Engineer: This site mixes exposed hydrocarbon with acidic side chains, so a binder has to cover a greasy surface without stranding charges away from water. The target is an amidohydrolase-related domain-containing protein from Hypsizygus marmoreus, and the binder is a nanobody.

Target sequence: MSVKVCGYLVNEEAVLQHGIQMGLGTDGDMYTRSDTMCDSFIDIMGRAGLLGHARWVGVMVKGELRRCIALGNNDPYDYLPMPSREKIDQLKKVLHIEKEPRWYIYA

Starting nanobody: QVQLQESGGGLVEAGGSLRLSCLGSGLISGLRLVGWFRQAPGKEREFVASIFVKTGRTNYADSVKGRFTISRDNAKNTVYLQMSSLKPEDTAVYYCAGIDPRLEMVWGQGTQVTVSS

Computed backbone of the complex, before any changes:
Amino acid sequence: MSVKVCGYLVNEEAVLQHGIQMGLGTDGDMYTRSDTMCDSFIDIMGRAGLLGHARWVGVMVKGELRRCIALGNNDPYDYLPMPSREKIDQLKKVLHIEKEPRWYIYA
Amino acid sequence: QVQLQESGGGLVEAGGSLRLSCLGSGLISGLRLVGWFRQAPGKEREFVASIFVKTGRTNYADSVKGRFTISRDNAKNTVYLQMSSLKPEDTAVYYCAGIDPRLEMVWGQGTQVTVSS
Repeated sequence: MSVKVCGYLVNEEAVLQHGIQMGLGTDGDMYTRSDTMCDSFIDIMGRAGLLGHARWVGVMVKGELRRCIALGNNDPYDYLPMPSREKIDQLKKVLHIEKEPRWYIYA
Repeated sequence: QVQLQESGGGLVEAGGSLRLSCLGSGLISGLRLVGWFRQAPGKEREFVASIFVKTGRTNYADSVKGRFTISRDNAKNTVYLQMSSLKPEDTAVYYCAGIDPRLEMVWGQGTQVTVSS
């Protein structure tokens, strides 16, 4: 059975802009943007109380690789339990998302 | 991978101060974030403070703001947590943690802090 993760697909431009706004990096070439987005993700997780829990992973969506903020999984060898409703709601507020997290196939 | 080792824990009276150190086996400058978490008996591990390695930006849990300060000394490859105005509720095992370039957590073994009334 395929390993699946539950979370949110990443809007890369929104994550980049958050990082720039928070003073965590700059726009630039592909390396600079990726570096800024990594620190931005860490900051977003901290604001939602998910630091040390949520993961930045690859998932397959209609045959394409996408990035996902994973909140939980079904991997019996590296299990990640879903966080509390409170933490999910805080992440939704930080990301300005109203939809619930969804399950995706782990890449 | 960098391994983290805490030191500086101990017994201290309420209102006192204590400085925790987190030393890396490899360069801490190779991590994105270094921080501190704590866990009291019967409770979940909770965030205390963190510092972004690249920018020096810091974050603190509300319960410690104004009392704790996180800092980094690159020459000593060490991150510090200066704790002041300690309260009995600060009693916990304190863990140093880092986030590496692949966004994976690295944890230390923990150091006990006990604040007596």

Analyst: Every structure and binding effect here is computed, not measured. Numbering is sequential along each chain rather than by an antibody scheme. Mutations are always in the nanobody, and each mutant is compared with the baseline, the best design so far.

Engineer: In CDR1, Arg32 forms salt bridges with target Asp35 and Asp39, hydrogen-bonds to the Asp35 backbone and lies against Cys38 and Ile42. In CDR3, Ile99 touches target Ile42 and Leu51. Would you expect arginine 32 to proline with isoleucine 99 to valine to help engagement?

Analyst: No, it should hinder it severely. Val99 keeps both partners, but Pro32 reaches only Ile42. Losing the positive charge beside two aspartates is the likelier cause.

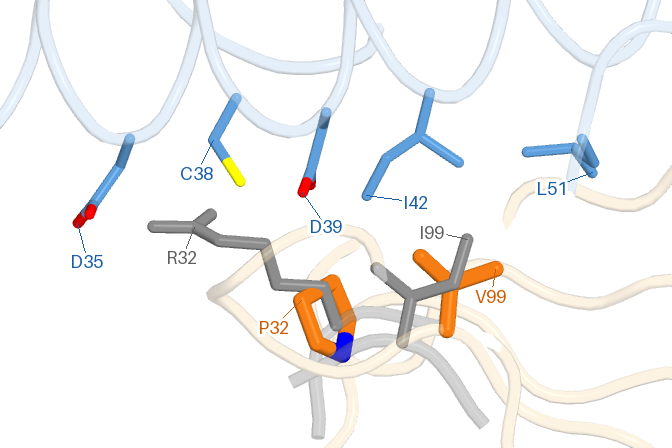
Arginine 32 to proline and isoleucine 99 to valine near target Asp35, Asp39, Ile42 and Leu51, with old side chains gray, new ones orange and target residues blue. Each close-up shows one of several predicted models, with close polar atoms joined by dashes; a bond that most other predictions lack is treated as absent in the text.

Engineer: Leu33 touches target Ile42, while Phe52 in CDR2 rests on target Leu24, Asp39, Ile42 and Asp43. How does leucine 33 to tyrosine with phenylalanine 52 to tyrosine change affinity?

Analyst: It probably lowers it sharply. Tyr33 adds target Leu51, and Tyr52 trades packing on Asp43 for a hydrogen bond to its backbone. However, binder Phe37 leaves Leu51 and binder Lys54 loses its bond to the Leu24 backbone, so the bulkier rings may displace their neighbors.

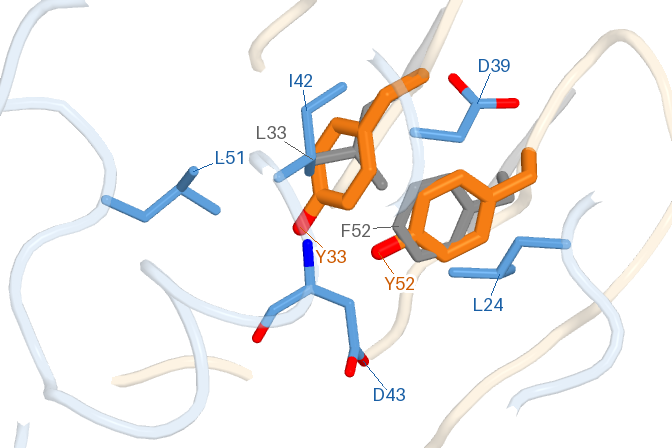
Leucine 33 to tyrosine and phenylalanine 52 to tyrosine near target Leu24, Ile42, Asp43 and Leu51.

Engineer: Leu103 in CDR3 meets target Cys38, Phe41, Ile42 and Trp56. What happens with leucine 103 to alanine plus phenylalanine 52 to leucine, replacing the ring over Leu24 and Ile42?

Analyst: Binding probably deteriorates badly, and no reliable bound arrangement emerges. Shrinking two broadly packed side chains plausibly leaves too little hydrophobic contact.

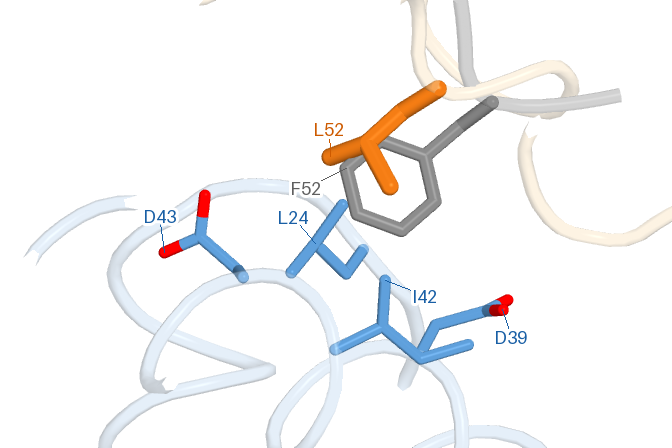
Phenylalanine 52 to leucine near target Leu24, Asp39, Ile42 and Asp43.

Engineer: Arg57 hydrogen-bonds to the target's Met22 backbone and, like Phe52, touches Leu24. Is the mutant with phenylalanine 52 to leucine and arginine 57 to tyrosine going to bind worse?

Analyst: Yes, far worse in the prediction. Leu52 only grazes Leu24, Asp39 and Ile42, Tyr57 merely brushes target Asp43 and Arg47, and binder Thr55 leaves Leu24. CDR2 seems to loosen, perhaps because leucine cannot match the ring's flat face.

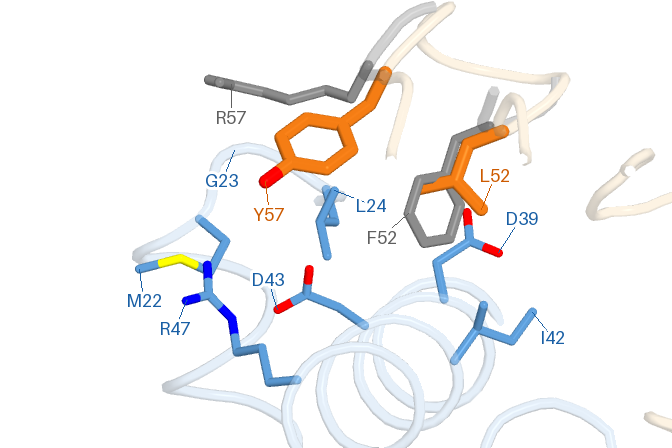
Phenylalanine 52 to leucine and arginine 57 to tyrosine near target Met22, Leu24, Asp43 and Arg47.

Engineer: Asn59 scarcely reaches target Asp43, one of Phe52's partners. True or false: phenylalanine 52 to tryptophan with asparagine 59 to tyrosine binds less tightly than the baseline.

Analyst: True, much less tightly, as modelled. Tyr59 stays marginal, while Trp52 and binder Thr55 both lose target Leu24, and Lys54 loses its backbone bond there. The larger ring may fit this space poorly.

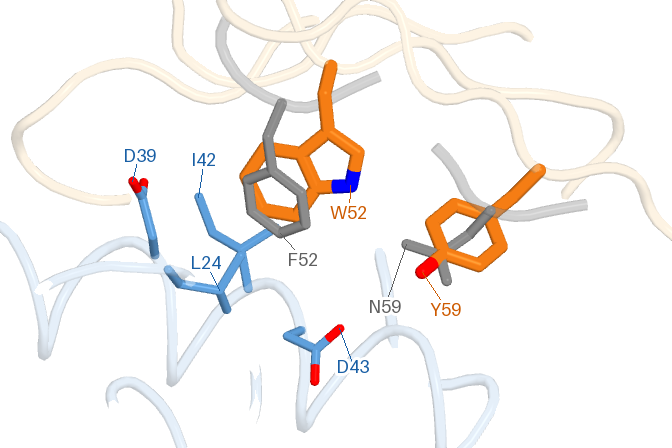
Phenylalanine 52 to tryptophan and asparagine 59 to tyrosine near target Leu24, Asp39, Ile42 and Asp43.

Engineer: Phe52 and Leu103 share target Ile42, and Leu103 also reaches Trp56. Phenylalanine 52 to tryptophan with leucine 103 to methionine: good idea or bad for binding?

Analyst: Bad; predicted binding drops. Trp52 keeps the old partners here, but Met103 misses Trp56. Binder Arg32 loses its backbone bond, Leu33 leaves Ile42 and Thr55 leaves Leu24, suggesting that the new shapes disturb the surrounding fit.

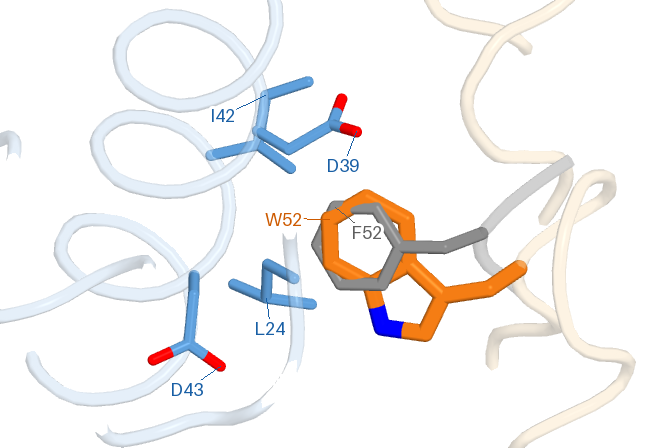
Phenylalanine 52 to tryptophan near target Leu24, Asp39, Ile42 and Asp43.

Engineer: Arg32 pairs with target Asp35 and Asp39, and Asn59 just skims Asp43. Would you expect arginine 32 to glutamine with asparagine 59 to tyrosine to help?

Analyst: No, it should hinder engagement. Gln32 hydrogen-bonds to both aspartates and still lies against Cys38 and Ile42, while Tyr59 only brushes Arg47. Neutral hydrogen bonds are probably an incomplete substitute for salt bridges.

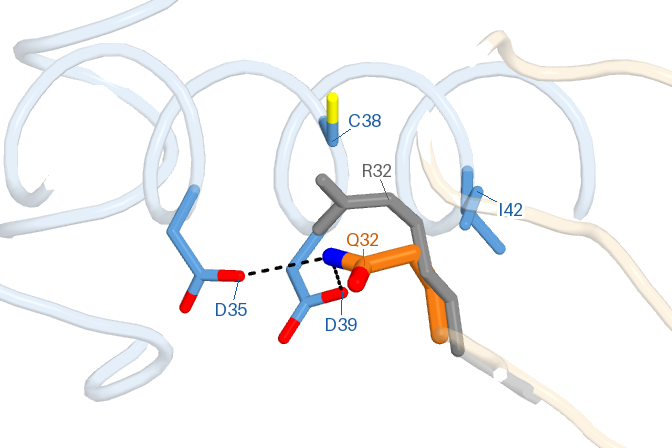
Arginine 32 to glutamine near target Asp35, Cys38, Asp39 and Ile42.

Engineer: Lys54 forms a salt bridge with target Asp35 and bonds to the backbone of Leu24, which Phe52 covers. How does phenylalanine 52 to leucine with lysine 54 to proline change affinity?

Analyst: It probably lowers it greatly, with no dependable placement on the target. The ring and a positive charge go together, and proline may also distort CDR2.

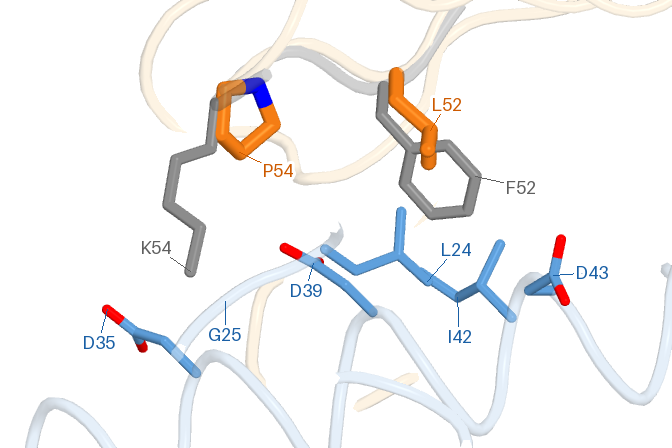
Phenylalanine 52 to leucine and lysine 54 to proline near target Leu24, Asp35, Asp39 and Ile42.

Engineer: Arg32 bridges the two target aspartates, and Leu33 touches Ile42. What happens with arginine 32 to asparagine and leucine 33 to isoleucine?

Analyst: Binding probably deteriorates steeply, and the model finds no convincing complex. Asparagine lacks arginine's reach and charge, a plausible cause, though isoleucine's different branching could contribute.

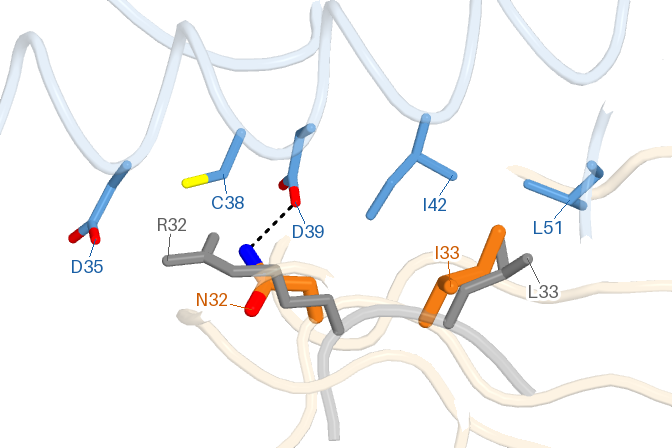
Arginine 32 to asparagine and leucine 33 to isoleucine near target Asp35, Asp39 and Ile42.

Engineer: Phe52 and Ile99 both touch target Ile42, with Ile99 also on Leu51. Is the mutant with phenylalanine 52 to tyrosine and isoleucine 99 to valine going to bind worse?

Analyst: Yes, it is predicted to. Both keep their partners, Tyr52 adds a bond to the Asp43 backbone, and binder Met105 replaces Phe37 on Leu51. The contacts don't explain the drop, although burying a hydroxyl may cost more than its bond repays.

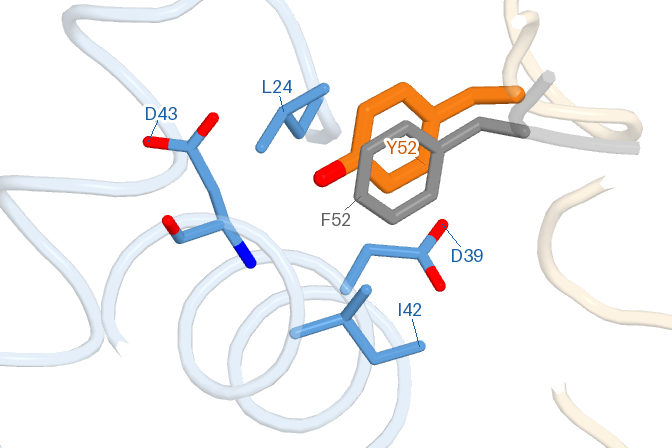
Phenylalanine 52 to tyrosine near target Leu24, Asp39, Ile42 and Asp43.

Engineer: Take the same two residues over target Ile42. True or false: phenylalanine 52 to valine with isoleucine 99 to valine binds less tightly than the baseline.

Analyst: True, and the predicted loss is large, with no trustworthy binding geometry. Only position 52 differs from the previous mutant, so valine is probably too small to stand in for a ring.

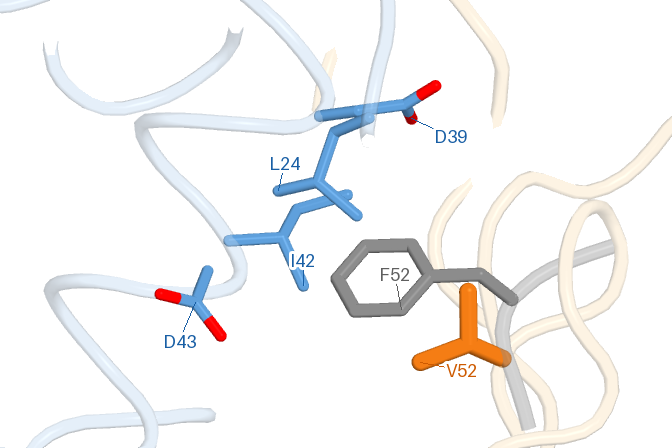
Phenylalanine 52 to valine near target Leu24, Asp39, Ile42 and Asp43.

Engineer: Thr55 rests on target Leu24, and Ile99 on Ile42 and Leu51. Threonine 55 to proline with isoleucine 99 to serine: good idea or bad?

Analyst: Bad; computed binding falls a long way, and the docking becomes uncertain. Serine puts a small polar group against hydrocarbon, and proline restricts the CDR2 backbone. Either could be responsible.

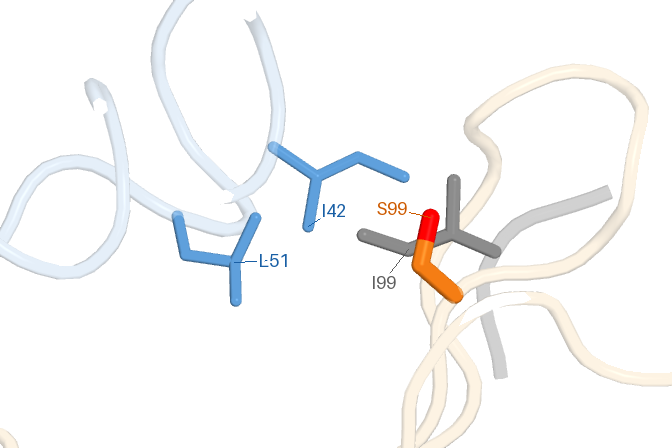
Isoleucine 99 to serine near target Ile42 and Leu51.

Engineer: Gly30 in CDR1 has no lasting target contact, while Ile99 touches Ile42 and Leu51. Would you expect glycine 30 to serine with isoleucine 99 to valine to help?

Analyst: Yes, it should help, and both mutations enter the baseline. Ser30 makes no steady contact either. Val99 keeps Ile42 but leaves Leu51, which binder Met105 now touches. Serine might steady the loop, since valine also appears in weaker mutants, but neither mutation is isolated.

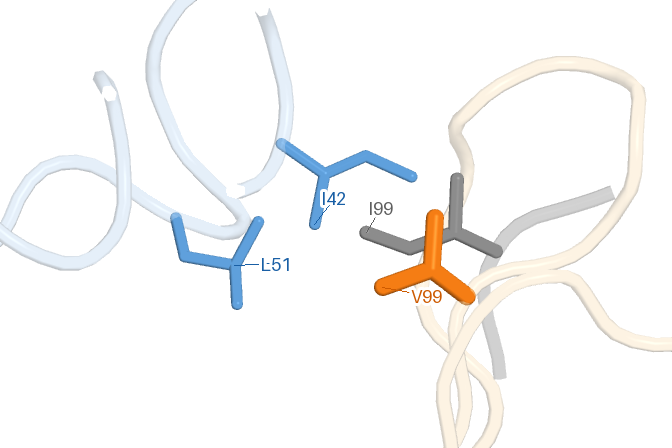
Isoleucine 99 to valine near target Ile42 and Leu51.

Engineer: In this baseline, Arg32 still bridges target Asp35 and Asp39, and Phe52 keeps its partners. How does arginine 32 to histidine with phenylalanine 52 to tyrosine change affinity?

Analyst: It probably lowers it substantially. His32 keeps Cys38 and Ile42, but one hydrogen bond to Asp39 replaces both salt bridges. Tyr52 swaps packing on Asp43 for a backbone bond. Histidine, short and mostly neutral, seems poorly suited to this acidic pair.

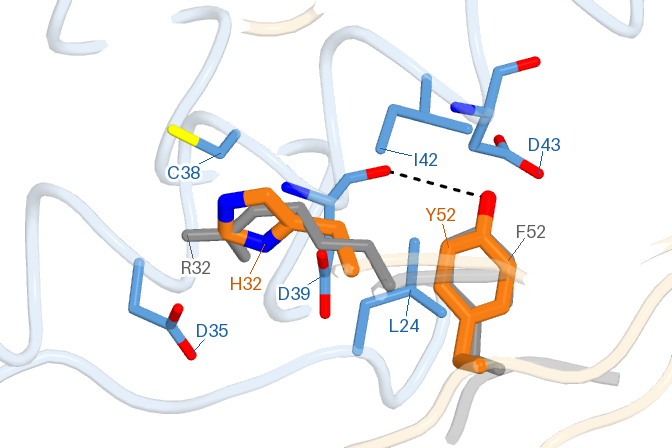
Arginine 32 to histidine and phenylalanine 52 to tyrosine near target Asp35, Asp39, Ile42 and Asp43.

Engineer: Besides its salt bridges, Arg32 touches target Cys38 and shares Ile42 with Leu33. What happens with arginine 32 to tyrosine and leucine 33 to asparagine?

Analyst: Binding probably deteriorates. Tyr32 keeps the packing and hydrogen-bonds to Asp35, and Asn33 still meets Ile42. But the salt bridges at position 32 vanish, as does binder Lys54's to Asp35, probably leaving the acids poorly compensated.

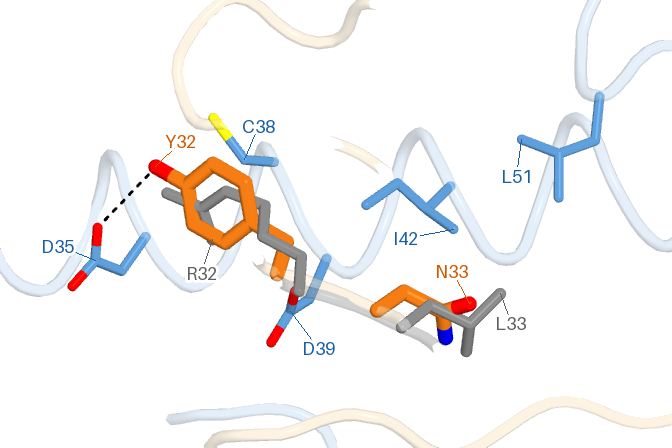
Arginine 32 to tyrosine and leucine 33 to asparagine near target Asp35, Cys38, Asp39 and Ile42.

Engineer: Leu33 touches target Ile42, and Leu103 spans Cys38, Phe41, Ile42 and Trp56. Is the mutant with leucine 33 to isoleucine and leucine 103 to proline going to bind worse?

Analyst: Yes, much worse by prediction. Ile33 keeps Ile42, but Pro103 retains only Phe41. Uncovering that hydrophobic patch is the likelier cause.

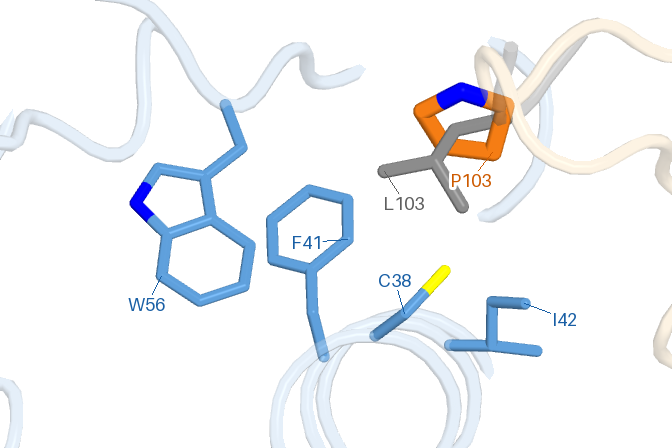
Leucine 103 to proline near target Cys38, Phe41, Ile42 and Trp56.

Engineer: In the current baseline, Arg57 only leans on target Leu24, and Thr58 has no persistent contact. True or false: arginine 57 to valine with threonine 58 to isoleucine binds less tightly.

Analyst: False; it is expected to bind more tightly, so both mutations are kept. Val57 still touches Leu24, and Ile58 has no steady partner. The contacts reveal no reason, though a compact nonpolar group may suit leucine, and both branched residues could stiffen the strand.

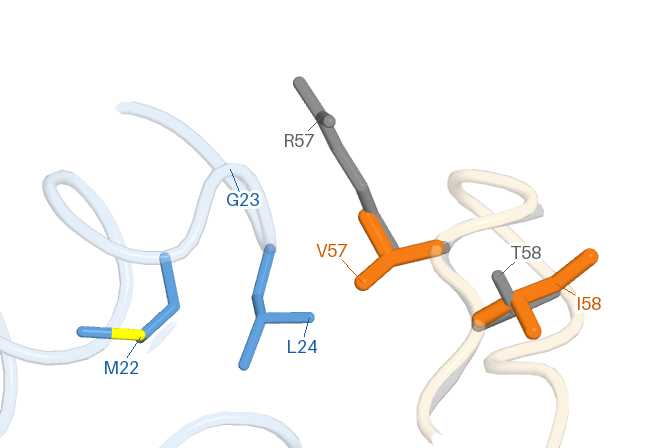
Arginine 57 to valine and threonine 58 to isoleucine near target Met22, Gly23 and Leu24.

Engineer: Which design is best overall?

Analyst: The one combining glycine 30 to serine, arginine 57 to valine, threonine 58 to isoleucine and isoleucine 99 to valine. It is predicted to bind far better than the start, with a confidently modelled interface. There, Val99 touches target Leu51 again, and framework Glu44 forms a salt bridge with target Lys87.

Final nanobody: QVQLQESGGGLVEAGGSLRLSCLGSGLISSLRLVGWFRQAPGKEREFVASIFVKTGVINYADSVKGRFTISRDNAKNTVYLQMSSLKPEDTAVYYCAGVDPRLEMVWGQGTQVTVSS

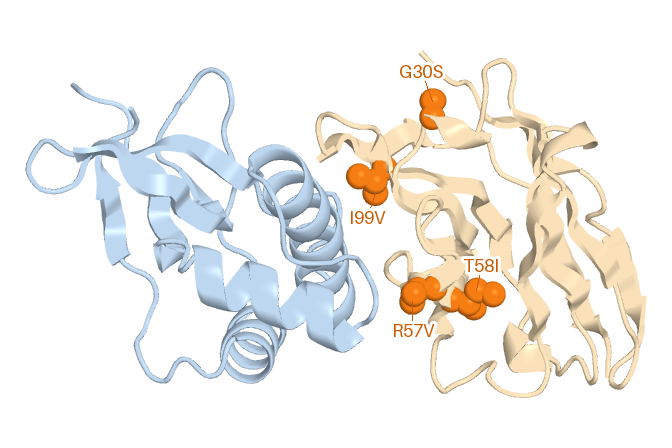
The whole final complex, with the target pale blue, the binder pale orange and side chains that differ from the start as orange spheres.

Engineer: So what does this target want from a binder?

Analyst: The predictions favor positive charges at binder positions 32 and 54: arginine spanning target Asp35 and Asp39, and lysine on Asp35. They favor phenylalanine at 52 across Leu24 and Ile42, and leucine at 103 against Phe41, Ile42 and Trp56. Leu33, Val99 and Met105 complete the nonpolar cover around Ile42 and Leu51, with compact Thr55 and Val57 on Leu24.

The gains come with modest changes around that core, including two positions without steady contacts. Because mutations come in pairs, individual roles remain inferences. Still, the predictions argue against neutral replacements at 32, a smaller, larger or hydroxylated side chain at 52, shrinking 103, and proline at the contacting loop positions.